# Side-chain replacements in a minibinder against a homing endonuclease domain

The target was a DOD-type homing endonuclease domain-containing protein from a Candidatus Aenigmatarchaeota archaeon.

Target sequence: MRLNKIKPQSSKLTLAKVRLIARLKGDGSIYVSGRKKTNYFIKYESNNLAELKQFANDLKKVYGLRPKFTTYRSGINPRKFLKVVYVRSKLAYEDLQKYGPFTSREWRVPSCIKEASRRIQAEFLRIFFEDEGTVNVKGKEVRLYSINKVGLEEIRKMLRNFRIIAKIRGGFGQKRNVYAIIIRGKNNLSLFKKFIGFRSKRKNKKLEKIIRK

Starting binder, the first template: SSDEEIKQALLAEIESHVAEAEAMYESGNATPDDLDKNLDDLLSAVEKALEFSREPKFVLKVFELFAKYMDIEFGDIDEDEAYKLFVKFFFN

Predicted starting complex, target first:
């Protein structure tokens, strides 16, 4: 039997592929490891099983892959176990790298997504804000922190396509490298909820709470 | 001063910024700029602590104070959200 179980990479920018890209820009990672640098990994971490399952299903849809679910100890809290879905695939790795970089310092919104339909852009933003965004009920805002100011400028520009006006504040911290993109005001938050939102019921409920006040 | 004494001083510094945030948010009198300055001070103190030591037990104590701060700022923040922010800010 041949070991070629990899489905052809889809060149189409489907919602499933956009979600994979967005998660890799957020909580996912793509890397090569092993002594000879021959292990091509695609990985996503979440304590929310629904998010892990969606990543796994999207890998199956786009690449025909069957990823594995596992847990491992947190490097920071040794009593905490992190839930992970991962797969090894050189072909999927190489295809996804066309939309790179994905590192925290260098990620950007891919040009094909910036130029895509509003439906594609909204799905990218929804997944990215699900992974990276928080809802500040006391401050009546949605915030997303990043060490990548240029990436956040691109997110702000994409939000503008939905008439959502966001601000960027920072650099915070000793290295002056932490920035926040901030969505506030009833109109901006209502548009965000309408066109983008979150996947999480908890985050959507918090967002609805600050809009109705 | 031993390493343990230095660790305690670093933790106390972080805790002072958490206490300041608690007072500001409870009073309701702090401006947005005051709150951002307190965040900046908190983040700088955490970085200073993590530059001094990466011992797992110490890092966990630093994380616990960071998570407490984030809960004060955001209210009802998920521990997983606080952890993601901690990693994003200090381990990238």
């Amino acid at each position: 039997m041949r070991l070629n179980k990899i489905k052809p990479q889809s060149s189409k920018l489907t919602l499933a592929k956009v979600r994979l890209i967005a998660r890799l820009k957020g909580d996912g990672s793509i890397y090569v490891s092993g002594r000879k640098k021959t292990n091509y990994f695609i990985k996503y971490e979440s304590n929310n099983l629904a998010e892990l399952k969606q990543f796994a299903n999207d890998l199956k849809k786009v690449y025909g892959l069957r990823p594995k679910f596992t847990t491992y100890r947190s490097g920071i809290n040794p009593r905490k176990f992190l839930k992970v879905v991962y797969v090894r695939s050189k072909l999927a790795y190489e295809d996804l790298q066309k939309y790179g970089p994905f590192t925290s310092r260098e990620w950007r919104v891919p040009s094909c997504i910036k130029e895509a339909s509003r439906r594609i852009q909204a799905e990218f933003l929804r997944i990215f804000f699900e992974d990276e965004g928080t809802v500040n009920v006391k401050g009546k805002e949605v915030r997303l922190y990043s060490i990548n100011k240029v990436g956040l400028e691109e997110i702000r520009k994409m939000l503008r396509n939905f008439r959502i006006i966001a601000k960027i504040r920072g650099g915070f911290g000793q290295k002056r490298n932490v920035y926040a993109i901030i969505i506030r005001g009833k109109n901006n938050l209502s548009l965000f909820k309408k066109f983008i939102g979150f996947r999480s019921k908890r985050k959507n409920k918090k967002l609805e709470k600050i809009i109705r006040k | 001063s031993s390493d343990e004494e230095i660790k305690q001083a670093l933790l106390a510094e972080i805790e002072s910024h958490v206490a300041e945030a608690e007072a500001m948010y409870e009073s309701g009198n702090a401006t947005p700029d005051d709150l951002d300055k307190n965040l900046d001070d908190l983040l700088s103190a955490v970085e200073k602590a993590l530059e001094f030591s990466r011992e797992p037990k110490f890092v966990l104590k630093v994380f616990e104070l960071f998570a407490k701060y984030m809960d004060i700022e955001f209210g009802d923040i998920d521990e997983d959200e606080a952890y993601k922010l901690f990693v994003k800010f200090f381990f990238n």

Every structure and binding effect described here was computed rather than measured.

## Helix 4 and the loop before it

The first mutant changed the binder from E to R at position 81 and Y to E at position 83. In predicted binding, it was a large step backward from the template. The binder's E81 had formed salt bridges with target R202 and K203, while its Y83 had hydrogen-bonded to target S74 and rested against I76 and L82. The mutant could not be placed reliably and was dropped. Charge repulsion at position 81 was a plausible cause, but neither replacement was tested alone.

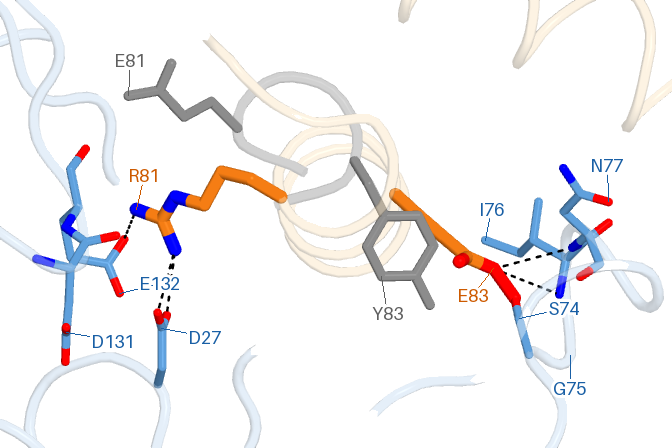
E to R at position 81 and Y to E at position 83, with old side chains gray, new ones orange, and target residues, including S74, I76 and E132, blue. These views use one predicted model apiece and draw its polar contacts as dashes; the description keeps to bonds found in a majority of the models.

Changing L to I at position 60 and E to S at position 81 was about neutral for predicted binding. The binder's L60 had leaned on target N77, whereas isoleucine only grazed I76 and P78. Serine made no lasting contact, which suggested that the salt bridges at position 81 were dispensable. The template stayed.

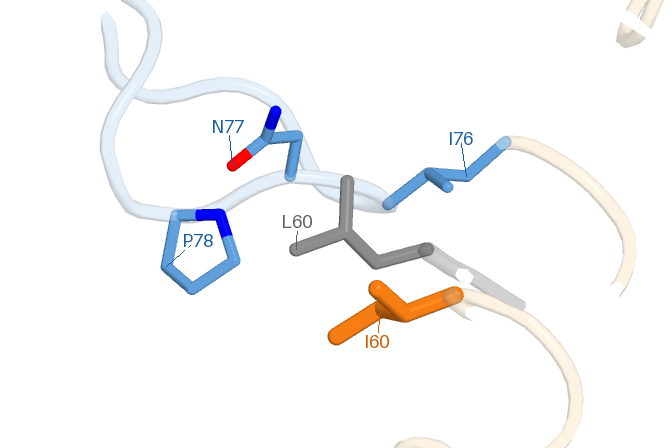
L to I at position 60, beside target I76, N77 and P78.

For D to S at position 76 with D to M at position 78, the computed call was no real difference. The backbone hydrogen bond from binder position 76 moved from target R202 to K206, and methionine lay against R202 where aspartate had paired with its charge. These long target side chains apparently offered alternative contacts. Neither replacement was kept.

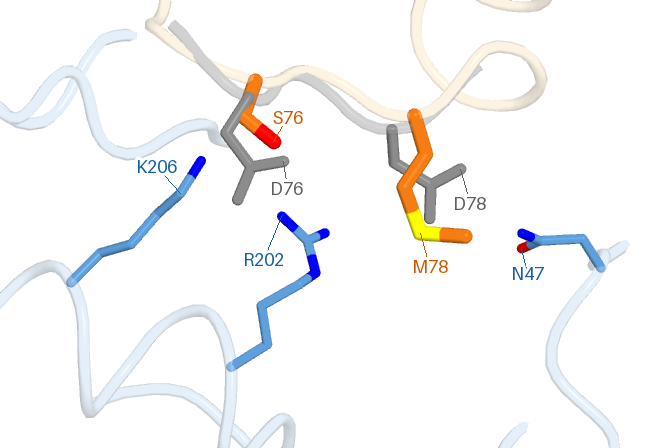
D to S at position 76 and D to M at position 78, near target R202 and K206.

## The surface around target Y145

The next mutant combined Y to N at position 25, L to I at position 43 and L to I at position 85. In a word, the prediction was neutral. The binder's N25 hydrogen-bonded to target K138, and the isoleucines preserved contact with target V178 and Y145, as similar hydrophobic side chains might. Elsewhere, binder K84 gained a hydrogen bond to the target's D131 backbone, while binder E73 lost its bond to Y145. The template was retained.

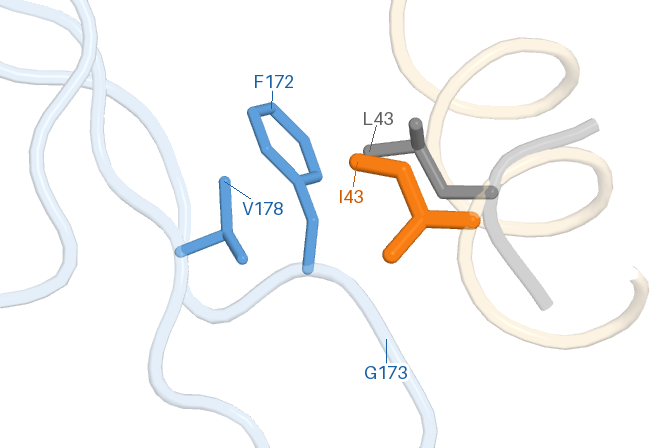
L to I at position 43, with target F172, G173 and V178.

Together, Y to F at position 25, E to T at position 73 and F to S at position 74 greatly weakened predicted affinity. The binder's F74 had nestled among target T134, N136, R143 and Y145, with its neighbor E73 hydrogen-bonded to Y145. No trustworthy complex emerged, and the mutant was discarded. A small, polar serine may have left that surface unfilled, although the other replacements could have contributed.

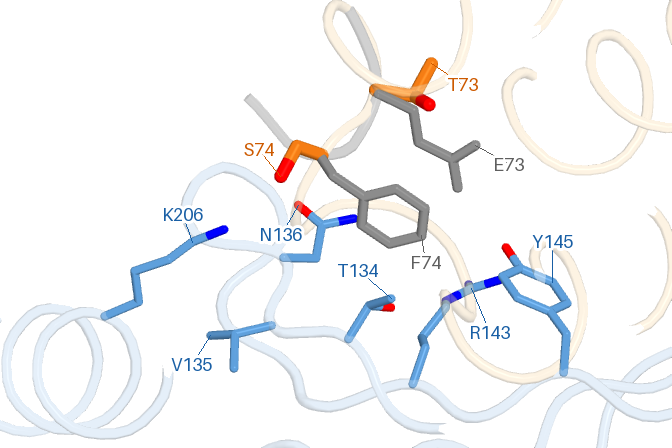
F to S at position 74 and E to T at position 73, overlaid on the template's pose beside target T134, N136, R143 and Y145.

Predicted affinity after F to Y at position 74 and D to T at position 80 turned out far lower. The binder's D80 had hydrogen-bonded to target N47 and formed a salt bridge with target K80. Threonine lacked that charge, and tyrosine added a hydroxyl to a ring already in close contact. Either could have mattered, but the mutant's placement was too uncertain to tell, and it was set aside.

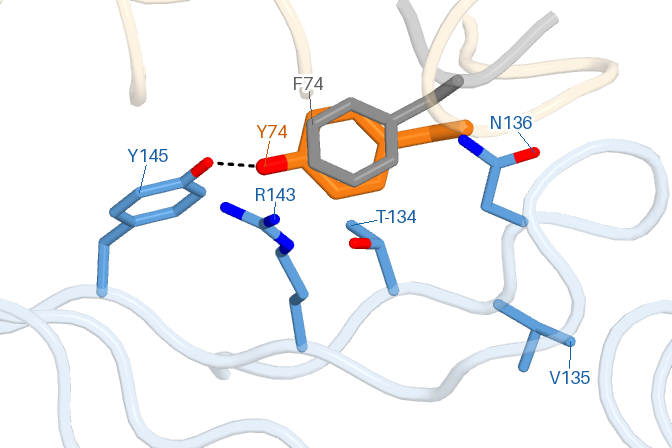
F to Y at position 74, among target T134, N136, R143 and Y145.

In terms of modelled binding, D to S at position 40 with E to Y at position 73 was neither a gain nor a loss. Serine gave up a salt bridge to target R176 but still met F172 and hydrogen-bonded to the G173 backbone. Tyrosine lay along target R143 and hydrogen-bonded to it, where glutamate had bonded to Y145. The template was unchanged.

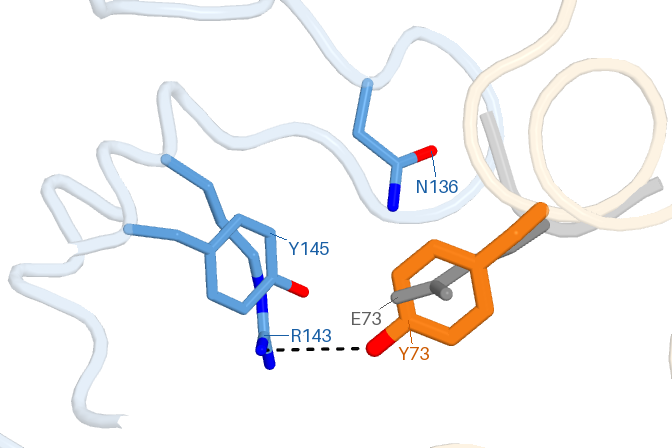
E to Y at position 73, with target N136, R143 and Y145.

## Along helix 4, from target I76 to E132

Changing Y to E at position 83 and K to R at position 88 helped predicted binding. The binder's E83 kept the contacts with target S74 and I76, left L82 and added a salt bridge to target K80. Arginine bridged to both target D27 and E132, where lysine had reached E132 and the Y145 backbone. Binder V87 also settled against target I76.

Added charge pairing may have helped, though neither replacement could claim the credit alone. This mutant became the template, and its tolerance of E83 pointed to binder R81 as the likelier problem in the first mutant.

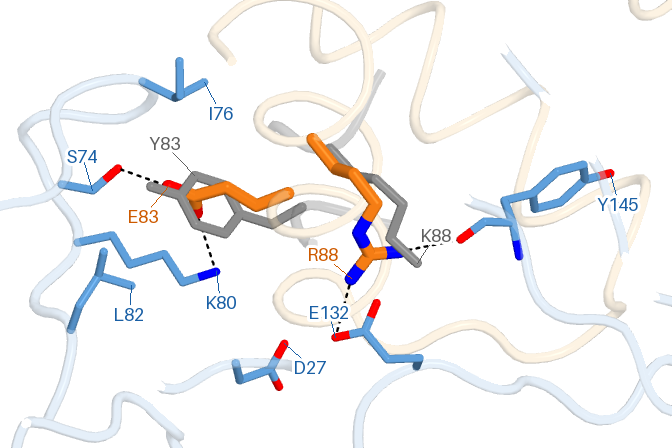
K to R at position 88 and Y to E at position 83, with target D27, S74, I76, K80 and E132.

For L to F at position 60, E to N at position 79 and V to F at position 87, the computed call was worse. The new rings met the target loop, binder F60 at N77 and P78 and binder F87 at I76, but position 79 lost its hydrogen bond to target N77. That loss or the extra bulk might have been responsible. None was carried forward.

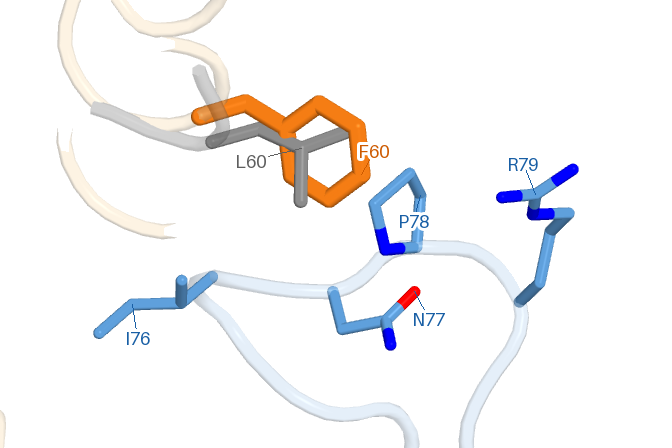
L to F at position 60, beside target I76, N77, P78 and R79.

Next came E to V at position 47 and E to M at position 83. Summed up in a word, the prediction was worse. Valine lost the hydrogen bond to the target's Q174 backbone, and binder E51 also let go of Q174. Methionine still touched target I76 but gave up S74 and K80. Nonpolar side chains seemed a poor match for one or both sites, and the template stayed.

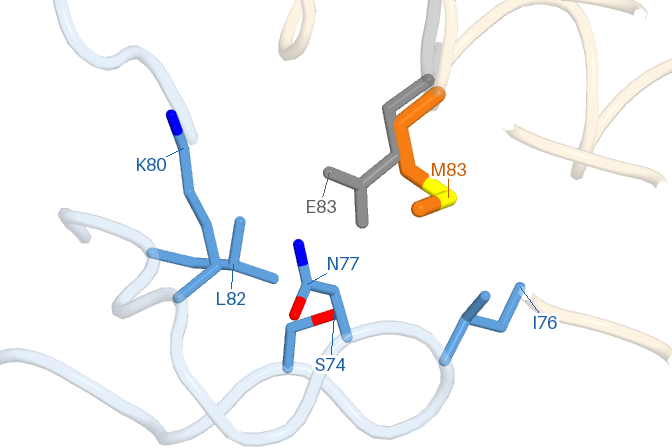
E to M at position 83, near target S74, I76 and K80.

Replacements of E to A at position 26 and E to Q at position 81 improved predicted affinity. Position 26 had no stable target contact before or after. Glutamine exchanged a salt bridge to target K203 for glancing contact with D131 through T134, and binder D80 gained a hydrogen bond to the target's N47 backbone. The contacts did not clearly explain the gain, though removing negative charge near target D131 and E132 may have helped. Both replacements entered the template.

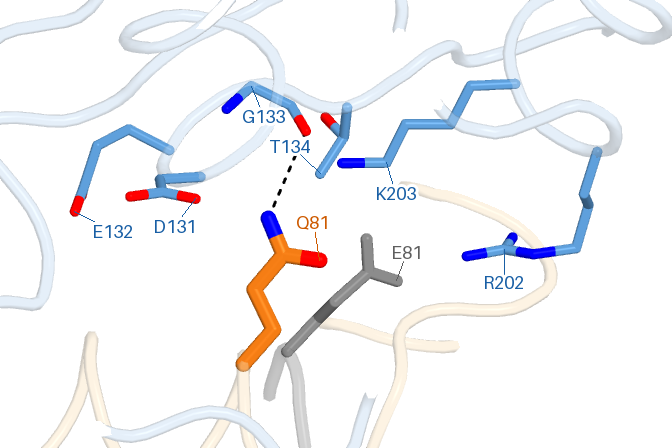
E to Q at position 81, with target D131, E132, R202 and K203.

## Helix 2 and the flanking contacts

Modelled affinity following E to Q at position 47 and E to F at position 73 came out lower. Glutamine lay against target Q174 and K175 without the earlier backbone hydrogen bond. In this template, binder E73 had a salt bridge to target R143 and a hydrogen bond to Y145. Phenylalanine could supply neither, a possible cost even though it removed a negative charge near target E141. The mutant was dropped.

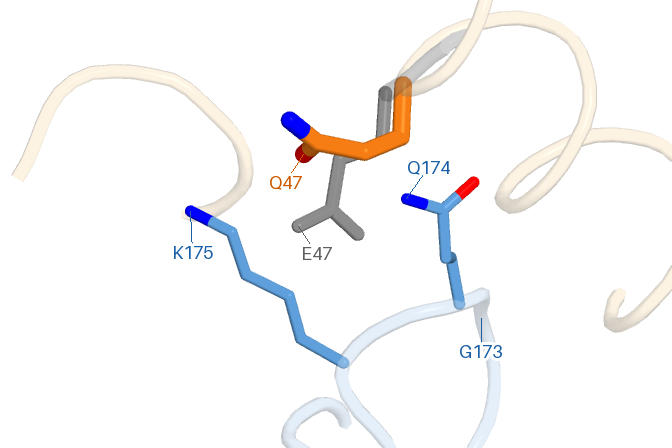
E to Q at position 47, beside target G173, Q174 and K175.

For predicted binding, E to N at position 47 with E to Y at position 83 was neither an advance nor a setback. Asparagine reproduced glutamate's contacts with target Q174. Tyrosine kept the hydrogen bond to target S74 and regained L82, while binder V87 lost touch with target I76. Hydrogen bonding, more than charge, may have been what these sites needed. The template stood.

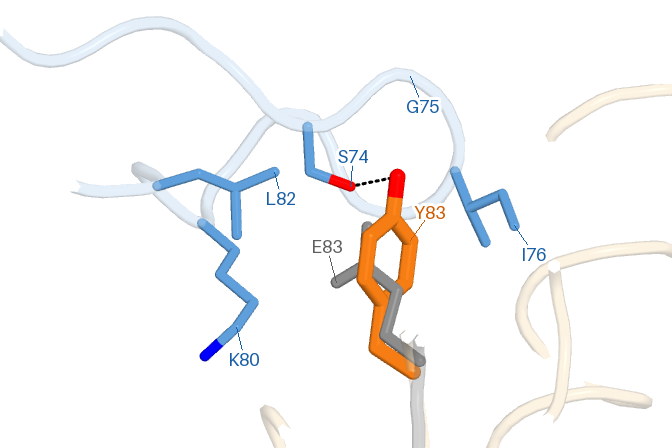
E to Y at position 83, with target S74, I76, K80 and L82.

The change of D to A at position 33 and N to H at position 92 was roughly neutral for computed binding. Alanine lost the salt bridge to target R169, while histidine rested on and hydrogen-bonded to target R105, which asparagine had only brushed. The effects may have cancelled, or both may have been small. Neither was kept.

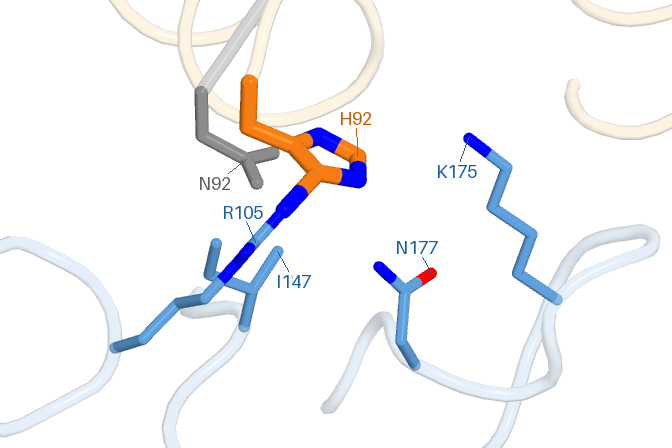
N to H at position 92, near target R105 and I147.

For D to S at position 40, E to Q at position 47 and R to K at position 88, the predicted call was better. Serine again held target F172 and G173 without R176, and glutamine lay against target Q174 and K175. Lysine kept target E132 and I147 but released G26, D27 and S104. These contact changes, mostly losses, did not explain the gain.

The mutant became the template. Since it carried Q47, the earlier setback involving that residue more plausibly came from binder F73.

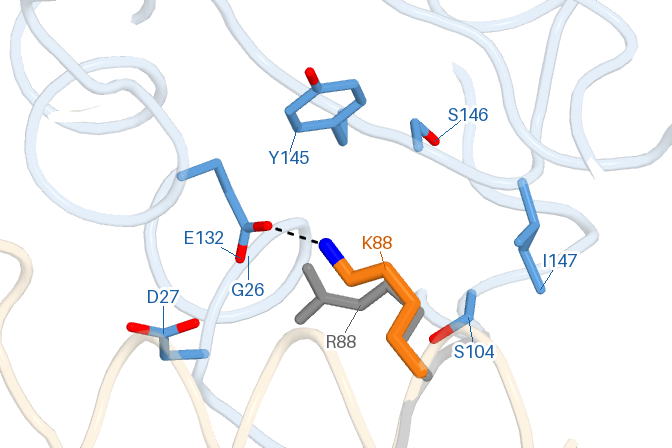
R to K at position 88, with target D27, S104, E132 and I147.

## The end of helix 3

Another mutant paired E to L at position 73 with F to L at position 74. The prediction, in a word, was neutral. The binder's L73 kept only a backbone hydrogen bond to target N136, while its L74 covered target T134, R143 and Y145. An aliphatic side chain thus seemed able to stand in for the ring. The polar contacts of binder E73 were also dispensable here, so their loss alone could not account for the result with F73. The template stayed.

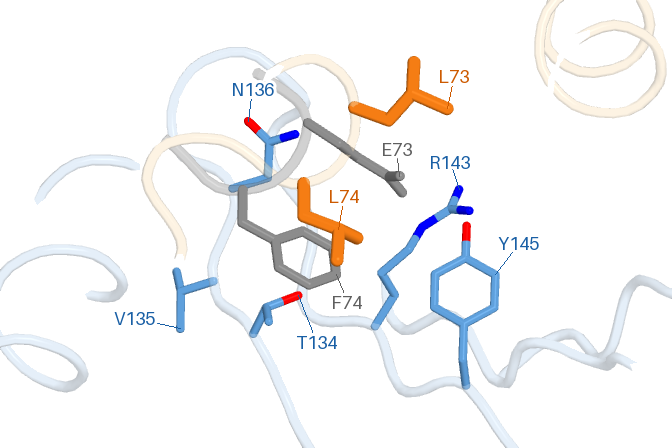
F to L at position 74 and E to L at position 73, among target T134, N136, R143 and Y145.

## The whole interface

The best design was that last template, predicted to bind far better than the start and with a confidently modelled interface. It carried E to A at position 26, D to S at position 40, E to Q at positions 47 and 81, and Y to E at position 83. Position 88 had returned to lysine.

Final binder: SSDEEIKQALLAEIESHVAEAEAMYASGNATPDDLDKNLSDLLSAVQKALEFSREPKFVLKVFELFAKYMDIEFGDIDEDQAEKLFVKFFFN

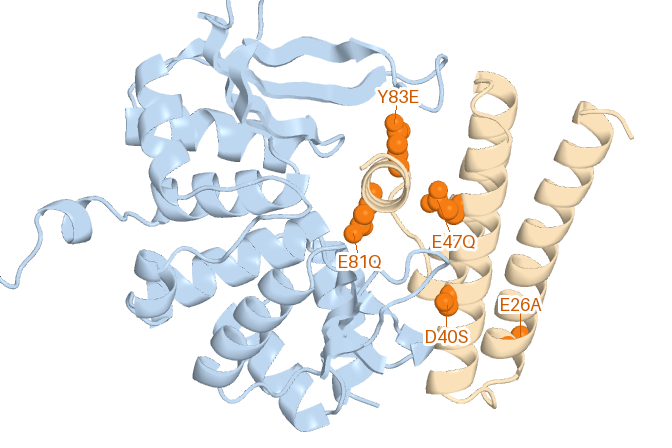
The final complex, with the target pale blue, the binder pale orange and side chains that differ from the start as orange spheres.

The predictions favored hydrophobic binder residues at positions 39, 43, 74 and 89, covering target T134, Y145, F172 and V178, with binder F63 and F86 against target I76. Phenylalanine or leucine served at position 74. Around these, binder D36 paired with target R143 and R169, the acidic binder loop met target R202, and binder K84 and a basic residue at position 88 matched target D27 and E132. Several of these positions were never varied, so their roles rested on modelled contacts alone.

The favored designs also had a hydrogen-bonding glutamate or tyrosine at position 83 for target S74, and uncharged polar side chains at positions 40, 47 and 81. More salt bridges were not reliably better. The choices to avoid, each seen only alongside other replacements, were arginine at 81, serine or tyrosine at 74, threonine at 80, threonine or phenylalanine at 73, nonpolar residues at 47 and 83, and added rings at 60 and 87 with asparagine at 79.